The target was a ParB/Sulfiredoxin domain-containing protein.

Target sequence: MTNVITISSQKFLDEEIVAEKIAAEDFTVFVSPSFEIDGEEYRLMLDGHHSFAAAKEAGVEPVIIEQDGTDNDTICLLNAGNIDDFLAVNRNDCDFYDISTGRDVW

Starting nanobody, numbered sequentially along the chain: EVQLQASGGGLVQAGGSLRLSCAASGRTSSAVPYAWFRQAPGKEREFVTAIYRLSGRTSYTDSVKGRFTISRDNAKNTVYLEMNSLKPEDTAVYYCATRDFYGDLDNLEEEDYDYWGQGTQVTVSS

Backbone model:
């Protein structure tokens, strides 16, 4: 069984939005399809960073939804095998990190 | 970015109480959660308790449950540790810590924290 590492490139969060997500019980997180780099499988958190924070604040498991190219057209880069381009266009405020450990990947 | 200052330690007899404070400054809006760790002489630093800043949800290591209470005052950017029914084995340097990301784990490992305060010594005599 292969463990998929969920990564993010966003660390800045607006605390008022997190509080709104807690109150609304909105814990839905959107991820890319998985992709492989050097034998490890990854998926990128594409949206729902505030909802992920809200889930952790509330002590509940987030709801993970995998997106496809109709949801987020940058996934077309990933489907074509252009992993580096996919990551580059989706980079936000920091280098990619493993959300479970906080450590930068690659 | 976030700077932490722990205070309130001292010498107390077994069964006594102390209140520790951890004042945060700098980029405090990104800091979640806040945690207390402690290090007894000759031992590795160990998790004691944590609090999530927005929800107030808490976690405690088993050895302190029912005796220690973590709380926060977000207006003052300060986290507190009320320690009651102190035992000699609680003797340690106590550190507060925080990080700027949410993770999958309950933040029990010191490697998961990026920002650390100077320690404050708690000594419990028998």
């Amino acid at each position: 069984m292969t463990n998929v590492i969920t990564i993010s490139s966003q660390k800045f969060l607006d605390e008022e939005i997190v509080a709104e997500k807690i109150a609304a019980e909105d814990f839905t997180v959107f991820v890319s399809p998985s992709f492989e780099i050097d034998g490890e499988e990854y998926r990128l958190m594409l949206d729902g960073h505030h909802s992920f924070a809200a889930a952790k604040e509330a002590g509940v498991e987030p709801v993970i939804i995998e997106q496809d190219g109709t949801d987020n057209d940058t996934i077309c880069l990933l489907n074509a095998g252009n992993i580096d381009d996919f990551l580059a266009v989706n980079r936000n405020d920091c280098d990619f990190y493993d959300i479970s450990t906080g450590r930068d990947v690659w | 970015e976030v700077q932490l200052q722990a205070s309130g330690g001292g010498l107390v007899q077994a069964g006594g109480s102390l209140r520790l404070s951890c004042a945060a400054s700098g980029r405090t809006s990104s800091a979640v959660p806040y945690a207390w760790f402690r290090q007894a002489p000759g031992k590795e630093r160990e998790f004691v308790t944590a609090i999530y800043r927005l929800s107030g949800r808490t976690s405690y290591t088993d050895s302190v449950k029912g005796r220690f209470t973590i709380s926060r005052d977000n207006a003052k950017n300060t986290v507190y540790l009320e320690m009651n029914s102190l035992k000699p084995e609680d003797t340690a340097v106590y550190y507060c810590a925080t990080r700027d990301f949410y993770g999958d784990l309950d933040n029990l490992e010191e490697e998961d924290y990026d920002y650390w305060g100077q320690g404050t010594q708690v000594t419990v005599s028998s």

All structures and changes in binding described here were predicted by computation, not measured.

## Trial 1: Positions 54 and 103

Leu54→Gly in the binder's CDR2 and Gly103→Arg in CDR3 gave a large predicted loss against the starting design, which remained the parent sequence. Leu54 had packed against target Glu15, Val18 and Glu57, while the Gly103 backbone had hydrogen-bonded to target Lys56. The variant had no reliable pose. Removing nonpolar bulk or placing a positive charge near lysine could each have hurt.

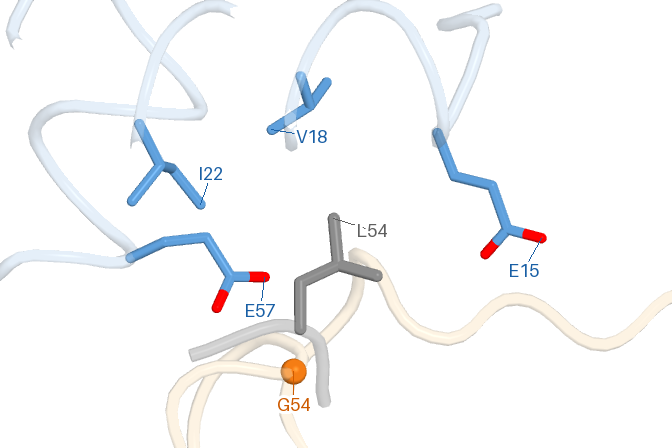
Leu54→Gly overlaid on the parent pose, with the old residue gray, the new one orange, and target Glu15, Val18, Ile22 and Glu57 blue. Only one of the repeated predictions is pictured each time, with dashes for its possible hydrogen bonds; a bond that most other predictions lack is treated as absent in the text.

## Trial 2: Positions 32 and 54

With Val32→Ile in CDR1 and Leu54→Lys, predicted affinity was far lower. Val32 had only grazed target Glu57. Lysine might seem suited to the target glutamates around binder position 54, but the variant could not be placed confidently, perhaps because target Val18 needed a nonpolar partner.

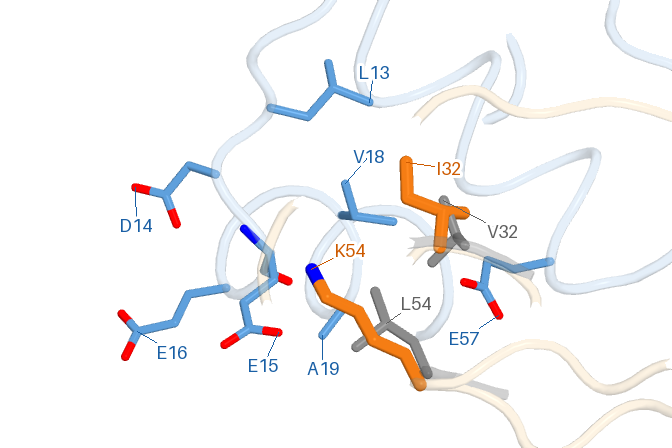
Leu54→Lys and Val32→Ile on the parent pose, near target Leu13, Glu15, Val18 and Glu57.

## Trial 3: Positions 32 and 101

Val32→Tyr and Phe101→Trp in CDR3 produced a predicted gain, and both entered the parent sequence. Unlike the short valine, Tyr32 packed against target Leu13 and hydrogen-bonded to the target backbone at Lys11 and Leu13. Trp101 kept phenylalanine's contacts with target Thr101 and Gly102. Tyrosine's reach and hydroxyl offered a plausible explanation, although the larger tryptophan ring may also have helped.

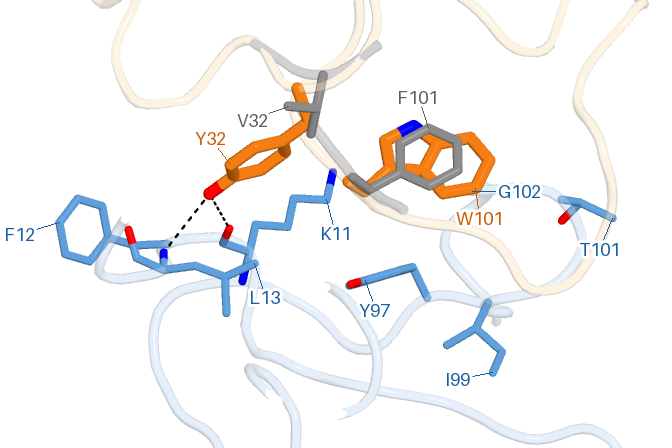
Phe101→Trp and Val32→Tyr with target Lys11, Leu13, Thr101 and Gly102.

## Trial 4: Positions 101 and 104

Trp101→Phe with Asp104→Gly in CDR3 ranked lower. The smaller ring retained target Gly102 but lost Thr101. Gly104 kept a backbone hydrogen bond to target Ile99 and added one to Lys56, but gave up aspartate's packing against target Phe52, Ile99 and Ser100. Elsewhere, binder Tyr32 and Asp100 lost their bonds to target Lys11, and Tyr32 its packing against target Leu13, suggesting that the loops had shifted.

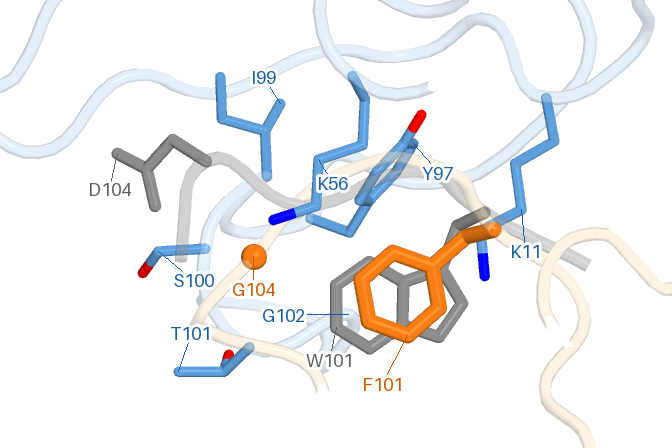
Trp101→Phe and Asp104→Gly with target Lys56, Ile99, Thr101 and Gly102.

## Trial 5: Positions 101, 104 and 107

Combining Trp101→Met, Asp104→Gly and Asn107→Ser in CDR3 made the modelled interaction much weaker. No dependable pose emerged. Since Asn107 had only brushed target Ser100, the likelier causes were losing the aromatic ring and loosening the loop with glycine.

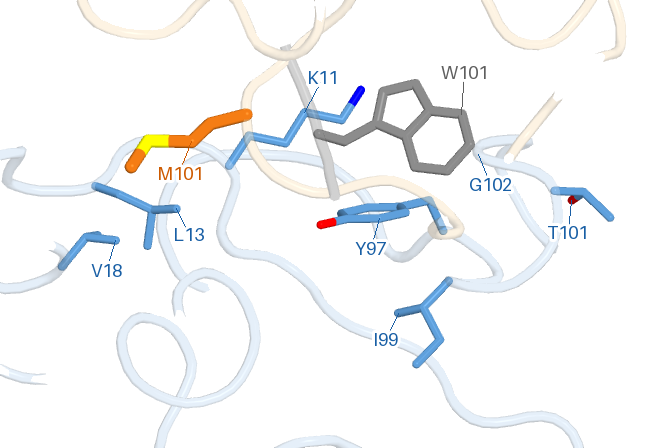
Trp101→Met on the parent pose, beside target Ile99, Thr101 and Gly102.

## Trial 6: Positions 103 and 111

The CDR3 substitutions Gly103→Asp and Glu111→Asp ranked far lower, leaving the pose uncertain. Glu111 had scarcely reached target Arg103, whereas binder Gly103 had bonded through its backbone to target Lys56. Both charges had now accompanied losses at this glycine, hinting that space or backbone shape mattered more than charge.

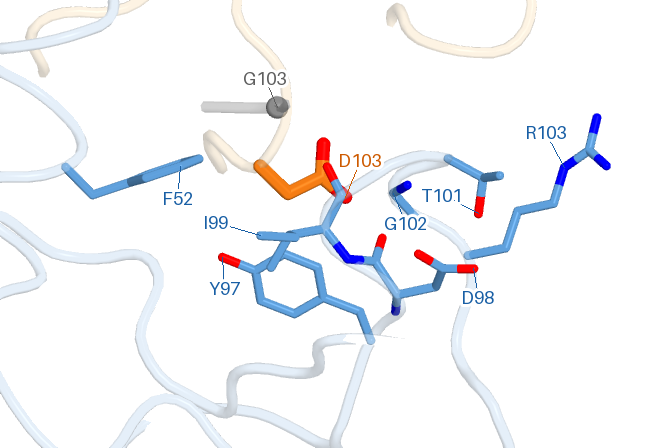
Gly103→Asp on the parent pose, near target Phe52, Tyr97 and Ile99.

## Trial 7: Positions 33, 54 and 99

Pro33→Ala, Leu54→Ile and Arg99→Asn, one in each CDR, raised predicted affinity and were carried forward. Ile54 preserved the packing against target Glu15, Val18 and Glu57, but not the backbone hydrogen bond to Glu57. Binder positions 33 and 99 made no consistent target contact before or after. Binder Arg57 also lost its packing with target Gly59, and binder Tyr102 with target Phe52. The contacts did not explain this gain.

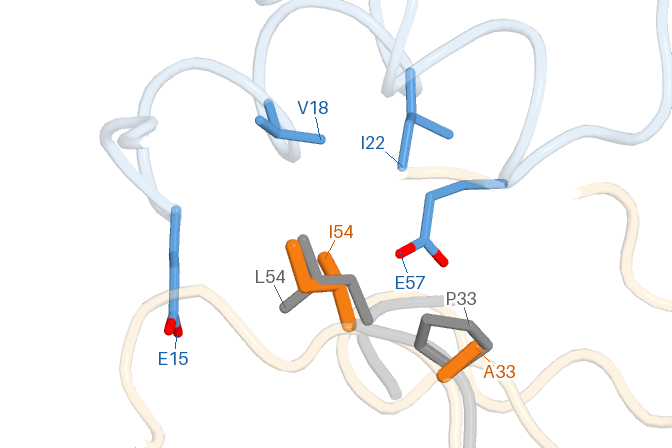
Leu54→Ile and Pro33→Ala with target Glu15, Val18, Ile22 and Glu57.

## Trial 8: Positions 29, 100 and 102

Ser29→Thr in CDR1, with Asp100→Phe and Tyr102→Phe in CDR3, brought a large predicted loss and no trustworthy pose. Ser29 had been marginal, but Asp100 had formed a salt bridge with target Lys11, and Tyr102 a hydrogen bond with target Glu57. A phenylalanine side chain can make neither, which probably mattered.

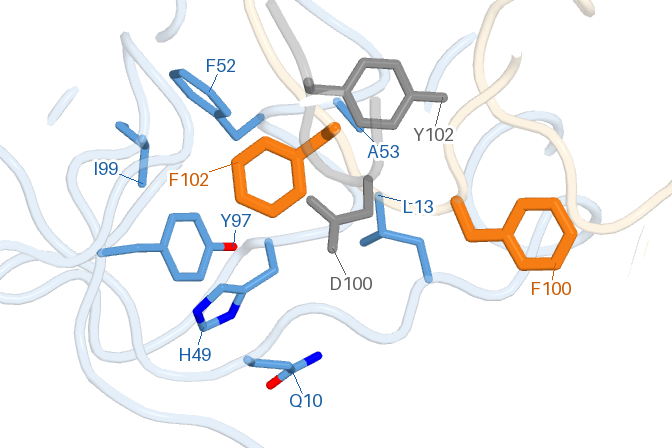
Tyr102→Phe and Asp100→Phe with target Gln10, Leu13, Phe52 and Ala53.

## Trial 9: Positions 57, 100 and 111

After Arg57→Lys in CDR2, Asp100→Glu and Glu111→Asp, predicted affinity was much lower and the pose unresolved. Every charge was conserved, so geometry was the likely problem. Arg57 had hydrogen-bonded to the target backbone at Lys56 and Glu57, a task suited to its branched tip, and a longer acid at binder position 100 may have misaligned the bridge to target Lys11.

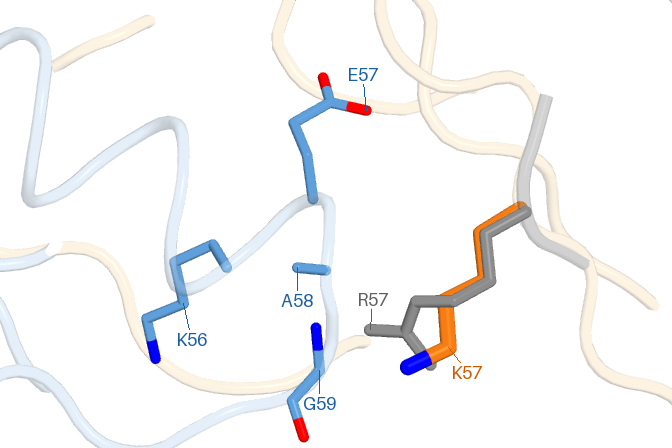
Arg57→Lys on the parent pose, beside target Lys56, Glu57, Ala58 and Gly59.

## Trial 10: Positions 30 and 104

Ser30→Gln in CDR1 and Asp104→Tyr greatly weakened the modelled interaction. In the parent sequence, Asp104 now formed a salt bridge with target Lys56, which the neutral tyrosine merely skimmed. Gln30 lost serine's faint contact with target Lys11 and Phe12. Binder Asp100 also let go of target Lys11, and Tyr32 lost its hydrogen bond to target Leu13. New CDR2 packing against target Ala19 and Gly59 apparently could not compensate.

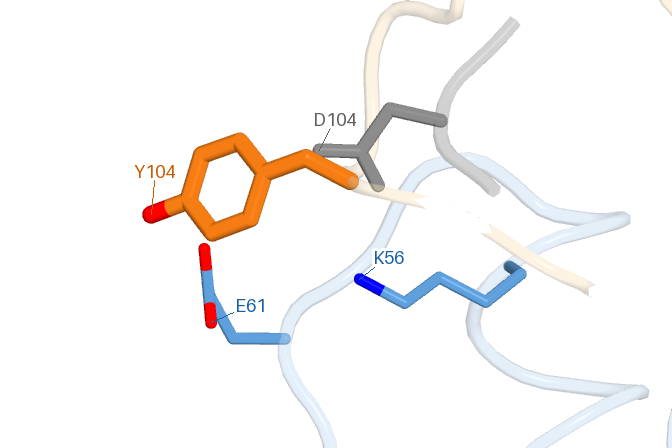
Asp104→Tyr with target Lys56 and Glu61.

## Trial 11: Positions 57 and 103

The variant carrying Arg57→Val and Gly103→Gln ranked far below the parent sequence and had no convincing pose. Valine's side chain could not replace arginine's hydrogen bonds to the target backbone. Gly103 by then hardly met target Lys56, but glutamine may have crowded the loop.

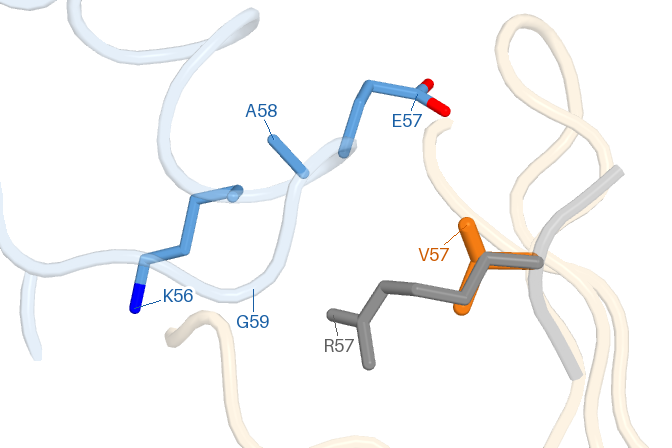
Arg57→Val on the parent pose, beside target Lys56, Glu57 and Ala58.

## Trial 12: Positions 54 and 101

Ile54→Ser and Trp101→Phe led to a large predicted loss. Ile54 had covered target Glu15, Val18 and Glu57, and Trp101 had lain along target Ser100, Thr101 and Gly102. The new pose was unreliable, but both smaller side chains presumably buried less surface.

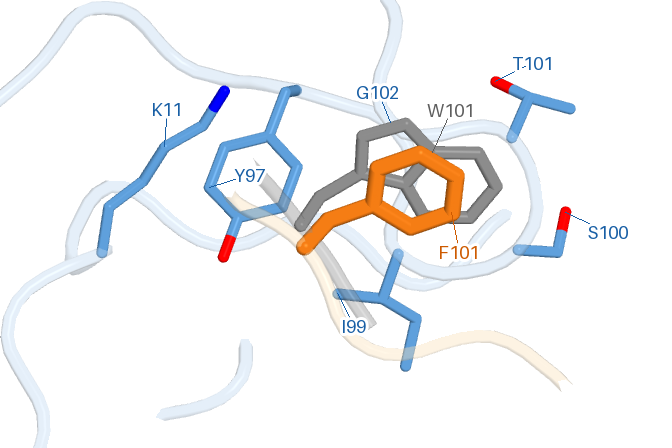
Trp101→Phe with target Ser100, Thr101 and Gly102.

## Trial 13: Positions 53 and 57

With Arg53→Glu and Arg57→Gln in CDR2, predicted affinity fell sharply and no pose was well supported. Arg53 had formed a salt bridge with target Glu15, so reversing its charge probably introduced repulsion. The shorter Gln57 may also have fallen short of the target backbone.

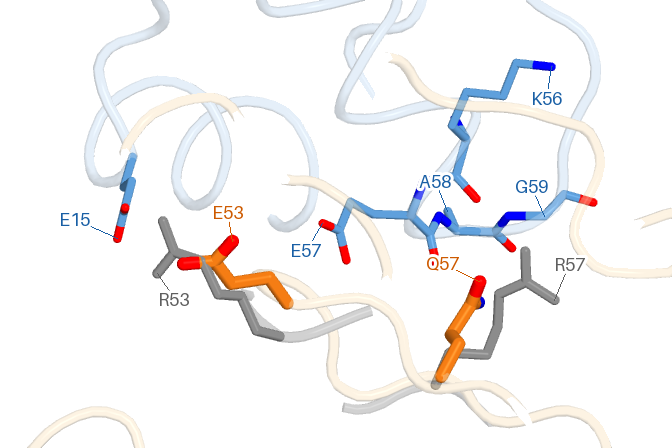
Arg57→Gln and Arg53→Glu on the parent pose, near target Glu15, Lys56 and Glu57.

## Trial 14: Positions 29 and 30

Ser29→Glu and Ser30→Thr strengthened the modelled interaction and joined the parent sequence. Both serines had made only glancing contact. Glu29 now rested against target Phe12, and Thr30 against target Lys11 and Phe12. No new salt bridge appeared, so the extra carbon atoms probably helped through packing.

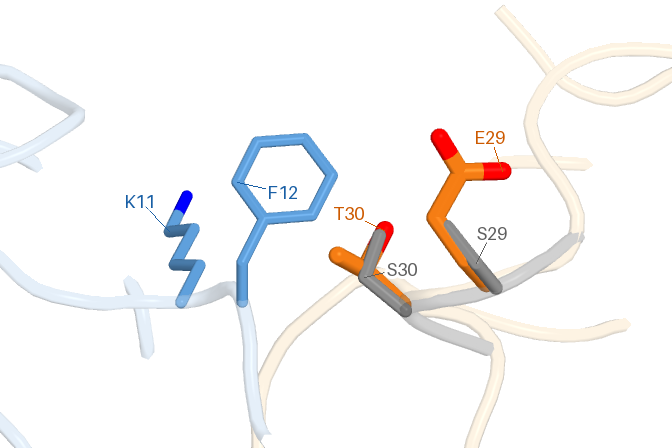
Ser30→Thr and Ser29→Glu with target Lys11 and Phe12.

## Trial 15: Positions 54 and 102

Ile54→Pro with Tyr102→Gln ranked far lower, and the binder adopted a different pose. Pro54 now met target Leu46 and Asn72, while Gln102 hydrogen-bonded to target Asn92 and the backbone of Arg91. Losing isoleucine's packing, or the ring that had contacted target Leu13, Ala53, Lys56 and Glu57, may have unseated the original arrangement.

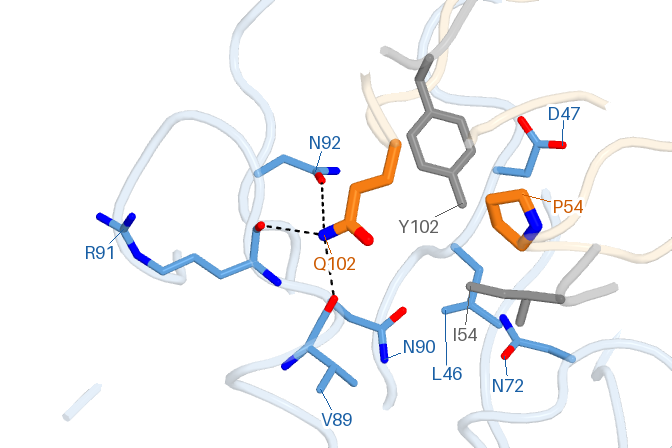
Tyr102→Gln and Ile54→Pro, with the parent binder overlaid on the new pose, near target Leu46, Asn72, Arg91 and Asn92.

## Trial 16: Positions 53 and 100

Arg53→His and Asp100→Glu left predicted affinity much lower. His53 reduced the salt bridge with target Glu15 to a hydrogen bond, and Glu100 nearly lost touch with target Lys11. Losing both ion pairs probably outweighed Ile54's added contact with target Ala19.

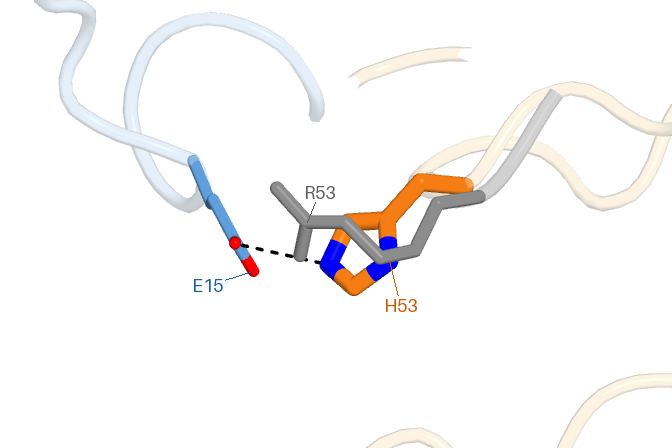
Arg53→His with target Glu15.

## The resulting design

The best design came from trial 14 and ranked far higher than the start. It carried Ser29→Glu, Ser30→Thr, Val32→Tyr, Pro33→Ala, Leu54→Ile, Arg99→Asn and Phe101→Trp.

Final sequence: EVQLQASGGGLVQAGGSLRLSCAASGRTETAYAYAWFRQAPGKEREFVTAIYRISGRTSYTDSVKGRFTISRDNAKNTVYLEMNSLKPEDTAVYYCATNDWYGDLDNLEEEDYDYWGQGTQVTVSS

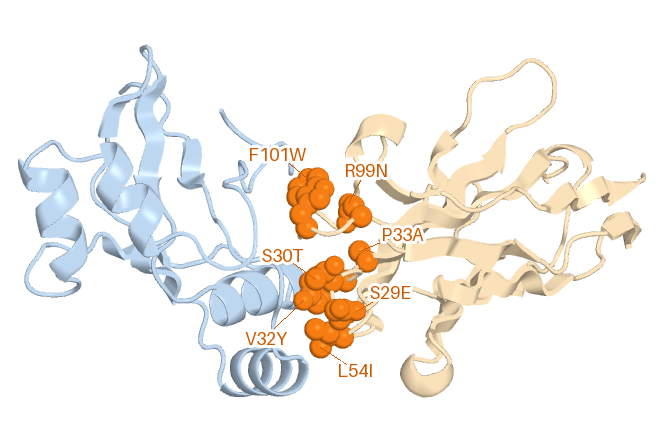
The final complex, with the target pale blue, the binder pale orange and the substituted side chains as orange spheres.

## What the predictions favored

Because substitutions always came in groups, preferences at single positions remained inferences. In CDR1, the predictions favored Glu29 and Thr30 packing around target Phe12, and Tyr32 reaching the target backbone. In CDR2, they favored a branched nonpolar residue at 54 against target Val18, Arg53 paired with target Glu15, and Arg57 bonding to the target backbone. Binder Tyr52 and Ser55, never varied, also engaged target Glu57. In CDR3, they favored large aromatics, Trp101 along target residues 100 to 102 and Tyr102 bonded to target Glu57, flanked by Asp100 and Asp104 facing target Lys11 and Lys56.

The predictions argued against adding a side chain at binder Gly103, shrinking the aromatics, putting small, charged or proline residues at binder position 54, and replacing the bonded arginines and aspartates, even with residues of the same charge.